Engineer: The target is formate dehydrogenase subunit delta from Gammaproteobacteria.

Target sequence: MSEQQLSNLIKMLEQIIANNLHQGEAAEVAEVAATHVHNFWARSMKQLIINLANTHPEQLSTVALQAVVLLQAKSVGQPASFNP

Starting nanobody: QVQLQESGGGLVQPGGSLRLSCAASGLTHSNYVMGWFRQAPGKEREFVAMISWSRGYTDYADSVKGRFTISRDNGKNTVYLQMDSLKPEDTAVYYCAAFRYDPDGSGNPGLNQSWGQGTQVTVSS

Co-folded model of the target and the binder:
């Protein structure tokens, strides 16, 4: 995965958040964003954004990190790489 | 540190009900997402239900939707899973888990997970 692909995923997530700020407080926005990513992003894209949140959380906004927390919870039971 | 203790598992007949509880201790933050997960013998651990901490948003696996209800006790760090219309396919070890990002950098700057030890639910005639 190239640095450009990862940068594009970050921009996509932050744009989803920006487009949904009217939903309410950070938690409501994060929930809407996480639902969108869960339903519409490919598995590999979800894996990459979760890994980014674990290794370089500074590259995501606080609301984006909250969305990734919800996404991570929904993604348990994927291939063995998600086992604690 | 956060510790999670499940209770309420047991043996029940098909069509029966159980209520699982998860008591959390050591919580120092308000942004925990809590959920229930299960693992049947020979299968991967799978998502069952989750509840957001801030506004009580809930979500469910399709296989349990309409039969299971996740809830939270206001003023306490206890989460429940009401399981109705239980089927043999629901037989599994059920785990409580808590998920969060720690924005104050208290030693774990990435995503954080805490897991309970699990409680056995067996649905058999």
């Amino acid at each position: 995965m190239s640095e450009q692909q990862l940068s594009n995923l970050i921009k996509m997530l932050e744009q989803i958040i920006a487009n949904n700020l009217h939903q309410g407080e950070a938690a409501e926005v994060a929930e809407v964003a996480a639902t969108h990513v869960h339903n519409f992003w490919a598995r590999s894209m979800k894996q990459l954004i979760i890994n980014l949140a674990n290794t370089h959380p500074e590259q995501l906004s606080t609301v984006a990190l909250q969305a990734v927390v919800l996404l991570q919870a929904k993604s348990v039971g994927q291939p063995a790489s998600f086992n604690p | 540190q956060v510790q999670l203790q499940e209770s309420g598992g047991g043996l029940v007949q098909p069509g029966g009900s159980l209520r699982l509880s998860c008591a959390a201790s050591g919580l120092t933050h308000s942004n925990y997402v809590m959920g229930w997960f299960r693992q049947a013998p020979g299968k991967e651990r799978e998502f069952v239900a989750m509840i957001s901490w801030s506004r009580g948003y809930t979500d469910y696996a399709d296989s349990v939707k309409g039969r299971f209800t996740i809830s939270r006790d206001n003023g306490k760090n206890t989460v429940y899973l009401q399981m109705d219309s239980l089927k043999p396919e629901d037989t599994a070890v059920y785990y409580c888990a808590a998920f969060r990002y720690d924005p104050d950098g208290s030693g774990n700057p990435g995503l954080n997970q805490s897991w309970g030890q699990g409680t056995q639910v067996t649905v058999s005639s």

Analyst: All structures and binding effects here are inferred by computation, and none is measured.

Engineer: Numbering sequentially along each chain, what's the verdict on V33A/G110I?

Analyst: Predicted to be strongly detrimental. The binder's Val33, in CDR1, rests against the target's Val69 and Leu70, while Gly110 in CDR3 only grazes the target. The candidate has no reliable placement. Alanine may underfill the hydrophobic contact, or isoleucine may crowd the loop.

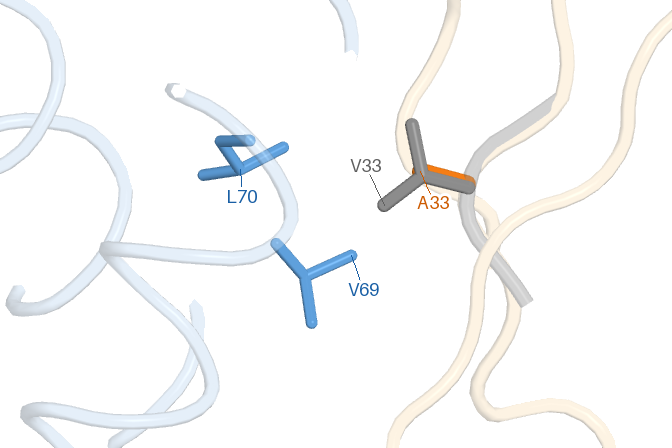
V33A overlaid on the template's pose near Val69 and Leu70, with the old side chain gray, the new one orange and target residues blue. Each close-up shows one of several predicted models, with close polar atoms joined by dashes; only those that persist from model to model count as bonds in the text.

Engineer: Does Y57I/D59Y bind less well than the template?

Analyst: Yes, far less well, by prediction. In the binder's CDR2, Tyr57 lies against the target's Glu31, and Asp59 forms a salt bridge with its Lys74. Tyrosine cannot supply that negative charge, which may be why no clear pose emerges, though either mutation could contribute.

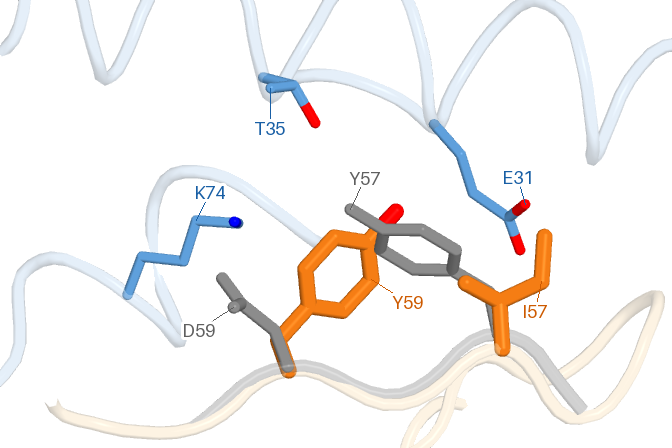
Y57I/D59Y overlaid near the target's Glu31, Thr35 and Lys74.

Engineer: If we introduce Y57W/Y101I, should we expect improvement?

Analyst: No, expect a steep decline. The binder's Tyr101, in CDR3, covers the target's Leu65 and Val69. Isoleucine is hydrophobic but has less reach, and tryptophan adds bulk beside the target's Glu31. With the docking uncertain, neither can be singled out.

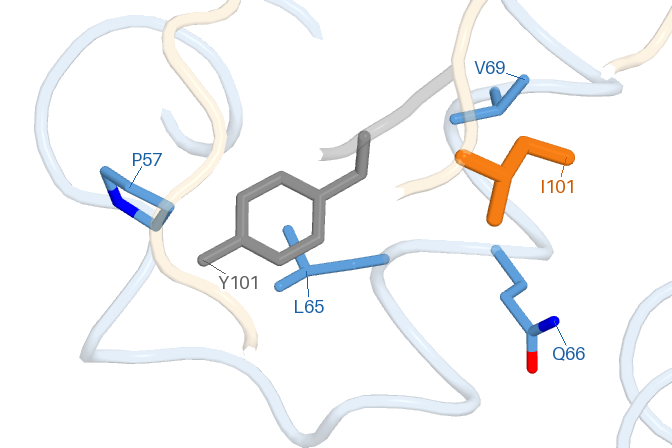
Y101I overlaid near the target's Leu65, Gln66 and Val69.

Engineer: Is V33F/G110I a neutral change?

Analyst: No, it's computed to be very detrimental, with no dependable pose. Phenylalanine may be too large for the binder's Val33 site against the target's Val69 and Leu70. But both candidates altering Val33 also carry G110I, which could explain both losses.

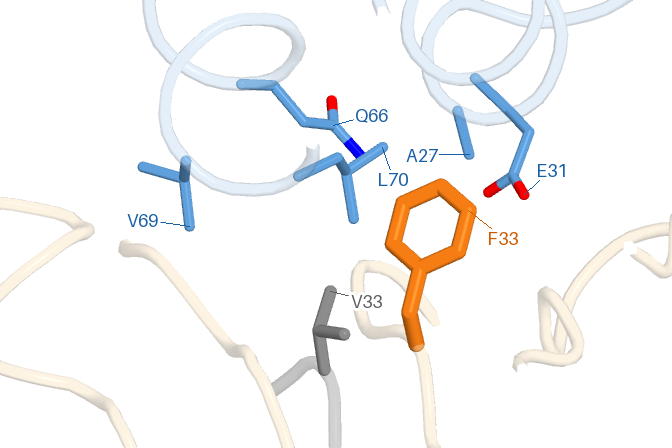
V33F with the target's Gln66, Val69 and Leu70.

Engineer: What's the binding verdict on G110E/Q113E?

Analyst: Unfavorable: weaker predicted binding. Both CDR3 positions are peripheral, with Gly110 skimming the target's Ala53, Asn54 and Pro57, and Gln113 its Gln72. The new contacts are unresolved. Two acids beside these uncharged residues might shed water without finding a compensating partner.

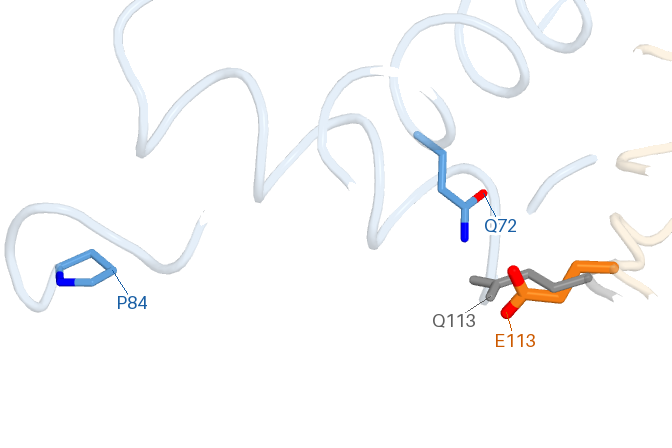
Q113E with the target's Gln72 and Pro84.

Engineer: Verdict on N108F/Q113E?

Analyst: Detrimental, the prediction says. The binder's Asn108, in CDR3, has no lasting target contact to lose, and the candidate settles into no clear pose. Q113E recurs and is a suspect, but the contacts don't explain the decline.

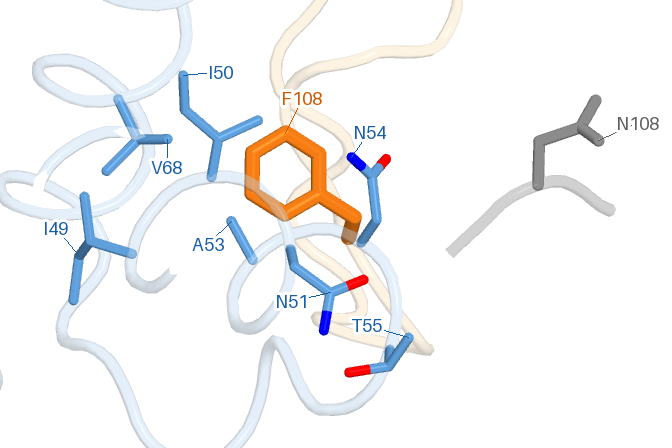
N108F overlaid near the target's Ile50, Ala53 and Asn54.

Engineer: Does R55K/L111M bind less well than the template?

Analyst: Yes, much less well in the model, which cannot place it reliably. The binder's Arg55, in CDR2, pairs with the target's Glu28. Its Leu111, in CDR3, nestles against the target's Ala53, Asn54, Val69 and Gln72. Charge and hydrophobicity are preserved, so shape probably matters at one or both sites.

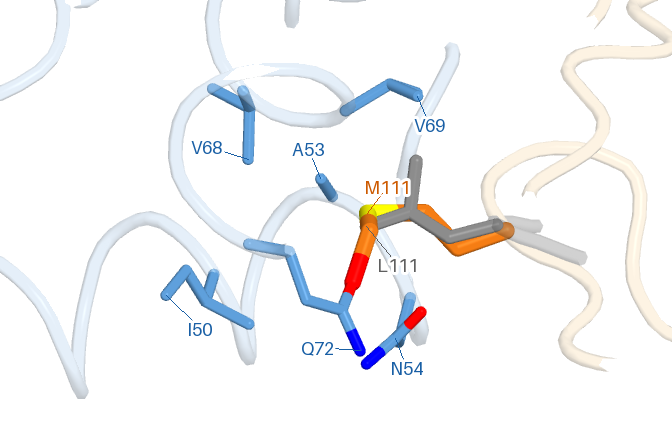
L111M with the target's Ala53, Asn54, Val69 and Gln72.

Engineer: Should we expect S54G/G110P to improve the binder?

Analyst: No, expect no meaningful change, so the template stays. In CDR2, Gly54 gives up serine's faint contact with the target's Ala27 and Glu31, while the binder's Pro110 now leans on the target's Asn54. Glycine therefore seems dispensable at binder position 110.

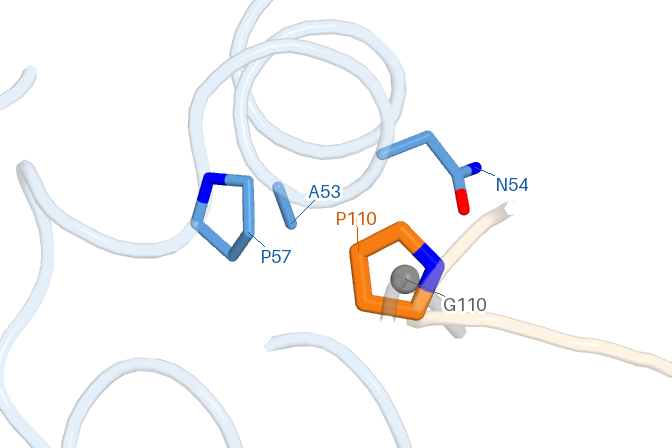
G110P with the target's Ala53, Asn54 and Pro57.

Engineer: Is Y57S/D59T neutral for binding?

Analyst: No, it's predicted to be highly detrimental, and the pose becomes uncertain. Serine offers little of the surface that the binder's Tyr57 lays on the target's Glu31, and threonine cannot form a salt bridge with the target's Lys74. Either loss could matter.

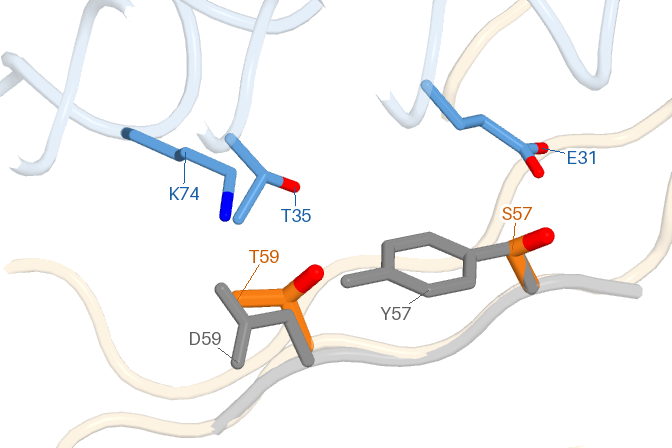
Y57S/D59T overlaid near the target's Glu31, Thr35 and Lys74.

Engineer: What's the binding verdict on M50A/G110L?

Analyst: Unfavorable: much weaker computed binding, without a trustworthy pose. The binder's Met50, in CDR2, reaches across the target's Leu70 and Lys74, so alanine could leave a hollow. Leucine may also be too bulky at binder position 110, where the more compact proline appears tolerated.

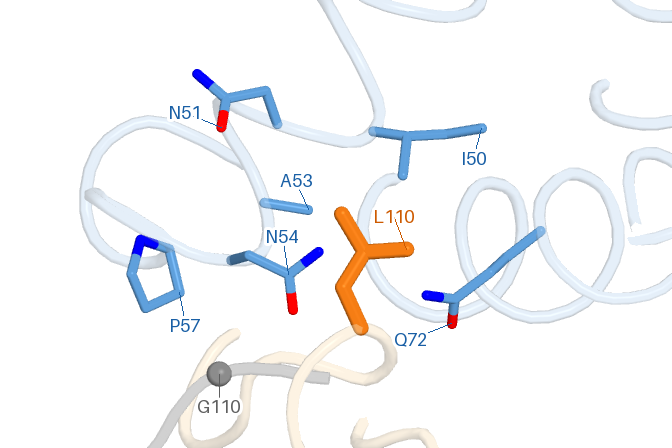
G110L overlaid near the target's Ala53, Asn54 and Pro57.

Engineer: Verdict on P103K/N112Y?

Analyst: Beneficial by prediction, and this candidate becomes the template. Neither CDR3 position touches the target steadily before or after, but the binder's Pro109 gains contact with the target's Pro57. The loop may sit differently, though the contacts don't reveal which mutation helps.

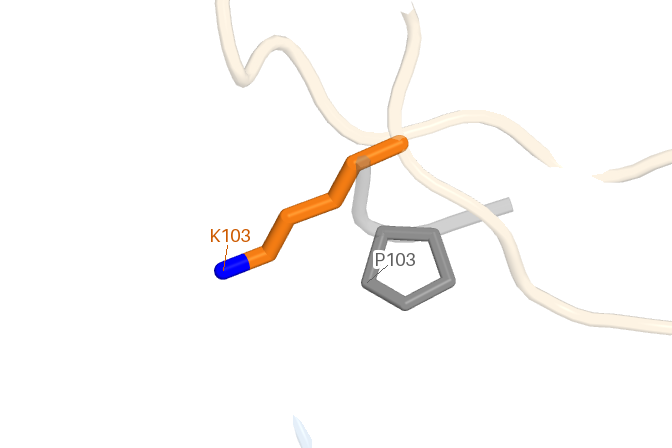
P103K, with no target residue near enough to draw.

Engineer: Does D102S/G107D bind less well than this template?

Analyst: No, it's predicted to bind better, and both mutations carry forward. In CDR3, Ser102 brushes the target's Pro57, where aspartate had no steady contact. The binder's Asp107, like the glycine before it, has no stable partner on the target. So little contact change leaves the gain largely unexplained.

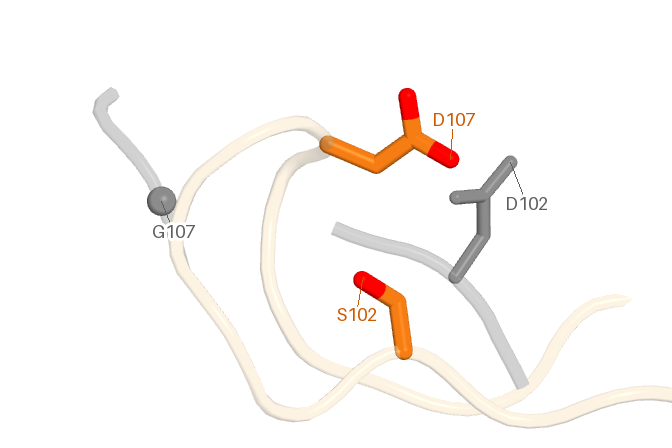
D102S/G107D with the earlier binder overlaid on the new pose and no target residue near enough to draw.

Engineer: If we introduce R55Q/L111P, should we expect improvement?

Analyst: No, expect a large decline and no clear docking. In this template, the binder's Arg55 only grazes the target's Glu25. Its Leu111 sits against the target's Ile50, Ala53 and Asn54, with a backbone hydrogen bond to Asn54. Proline shortens the side chain and restricts the backbone, making it the likelier cause, though arginine's charge goes too.

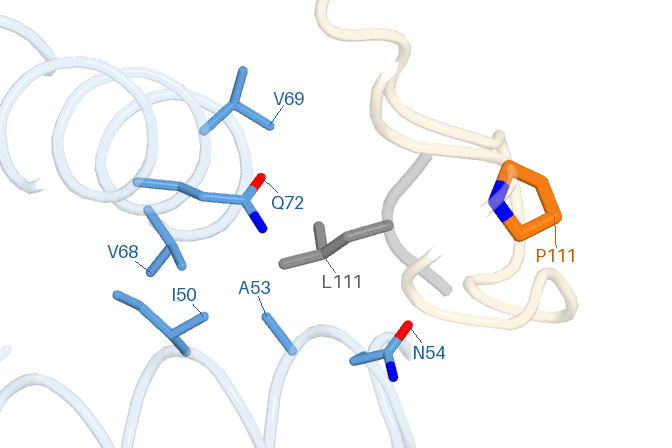
L111P overlaid near the target's Ile50, Ala53 and Asn54.

Engineer: Is F99N/G110E a neutral change?

Analyst: No, it's modelled as severely detrimental, with no reliable pose. The binder's Phe99, in CDR3, spreads over the target's Gln72, Ala73 and Val76. Small, polar asparagine seems poorly suited to that largely nonpolar patch. However, G110E also appears in an earlier weakened candidate and may contribute.

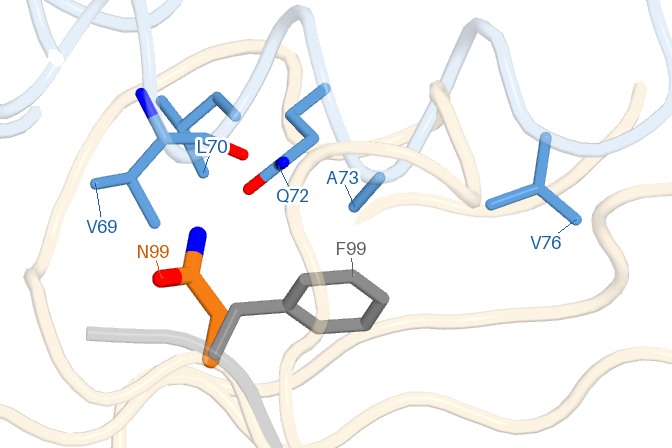
F99N overlaid near the target's Gln72, Ala73 and Val76.

Engineer: What's the binding verdict on Y57N/D59Q?

Analyst: Unfavorable: far weaker predicted binding, and the placement is uncertain. Glutamine can make hydrogen bonds but lacks the charge that the binder's Asp59 offers the target's Lys74. Asparagine also has less surface than tyrosine to set against the target's Glu31.

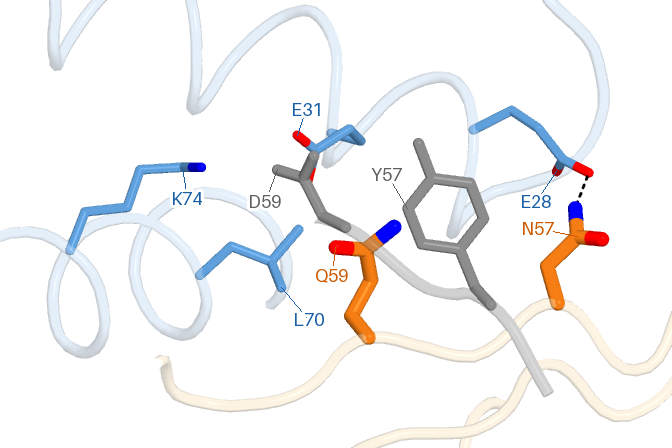
Y57N/D59Q with the target's Glu28, Glu31 and Lys74.

Engineer: Verdict on Y57I/S106D?

Analyst: Beneficial in the prediction, giving a new template. The binder's Ile57 contacts the target's Ala27 and Glu28 as well as Glu31, and the binder's Arg55 gains contact with Ala27. CDR3 position 106 has no steady contact either way. Isoleucine plausibly fits this helix better, though it isn't tested alone. That suggests the earlier Y57I/D59Y suffers from replacing Asp59, although its template differs.

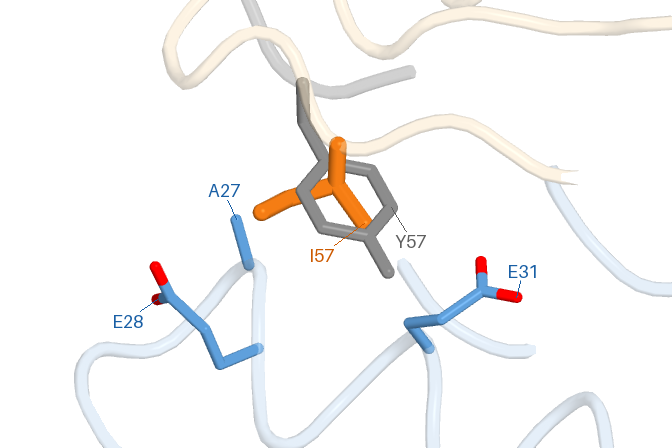
Y57I with the target's Ala27, Glu28 and Glu31.

Engineer: Does R100N/Y101V bind less well than the template?

Analyst: Yes, far less well, as computed, with no convincing pose. In CDR3, Arg100 scarcely meets the target's Val69, whereas Tyr101 spans its Leu65, Gln66 and Val69. Valine, like isoleucine earlier, probably cannot cover what the ring does, though both come with a second mutation.

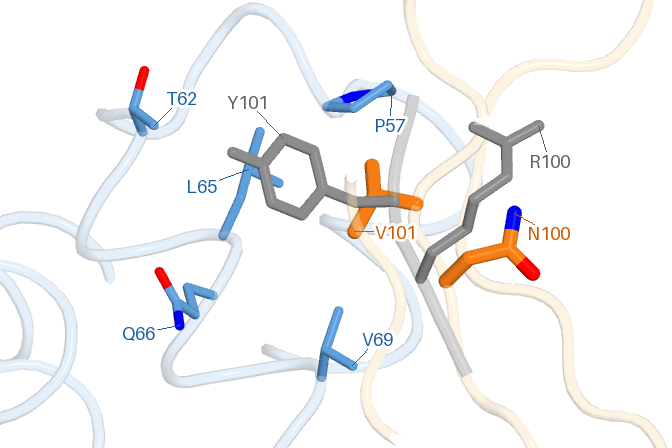
R100N/Y101V with the target's Leu65, Gln66 and Val69.

Engineer: If we introduce M50A/F99V, should we expect improvement?

Analyst: No, expect a sharp decline. The binder's Met50 lies on the target's Leu70 and Lys74, and its Phe99 on Gln72 and Ala73. Shrinking both probably strips too much packing from this stretch of the target, and the docking becomes uncertain.

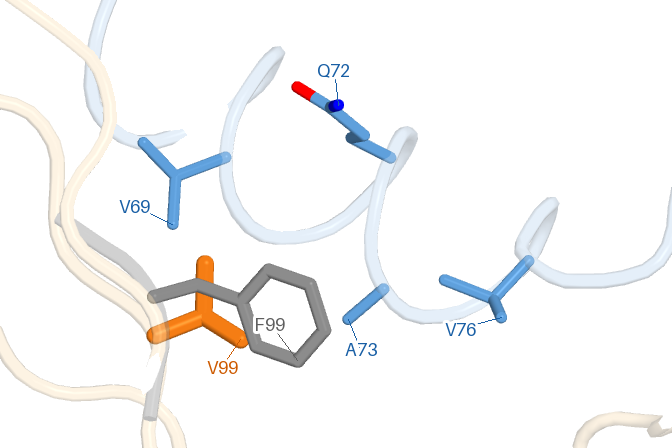
F99V with the target's Gln72, Ala73 and Val76.

Engineer: Which design comes out best?

Analyst: The one carrying Y57I/D102S/P103K/S106D/G107D/N112Y, predicted to bind far better than the start, with a confidently modelled interface.

Final sequence: QVQLQESGGGLVQPGGSLRLSCAASGLTHSNYVMGWFRQAPGKEREFVAMISWSRGITDYADSVKGRFTISRDNGKNTVYLQMDSLKPEDTAVYYCAAFRYSKDGDDNPGLYQSWGQGTQVTVSS

Here the binder's Lys103 does reach the target, lying against Glu58 and Leu65 and hydrogen bonding to the backbone of Leu60.

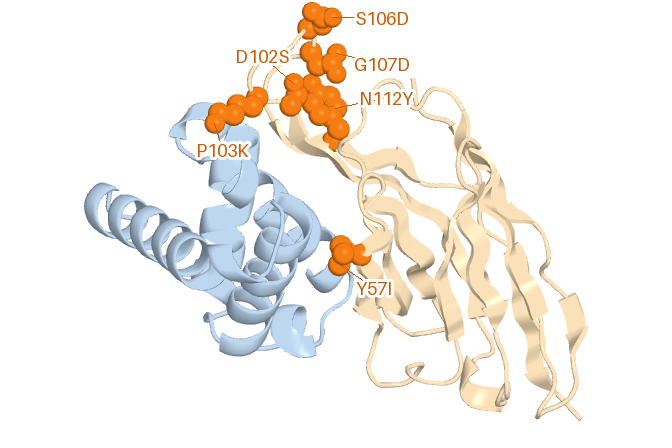
The final complex, with the target pale blue, the binder pale orange and mutated side chains as orange spheres.

Engineer: What does this target want from a binder?

Analyst: The predictions favor hydrophobic cover over the target's stretch from Leu65 to Val76. The binder supplies it through Val33, Met50 and aromatic rings at 99 and 101, supported by the untested framework residues Phe37, Arg45, Phe47 and Trp115. They also favor the binder's Leu111 against the target's Ala53 and Asn54, branched Ile57 against Ala27, Glu28 and Glu31, and two salt bridges, binder Asp59 to target Lys74 and binder Arg55 to target Glu28.

They argue against shrinking the main packing residues, removing the charge at binder position 59, or placing bulky or acidic side chains at 110 or glutamate at 113. CDR3 positions with little direct contact, such as 102, 103, 106, 107 and 112, offer room for change. Because every mutation comes paired, these single-position preferences remain inferences.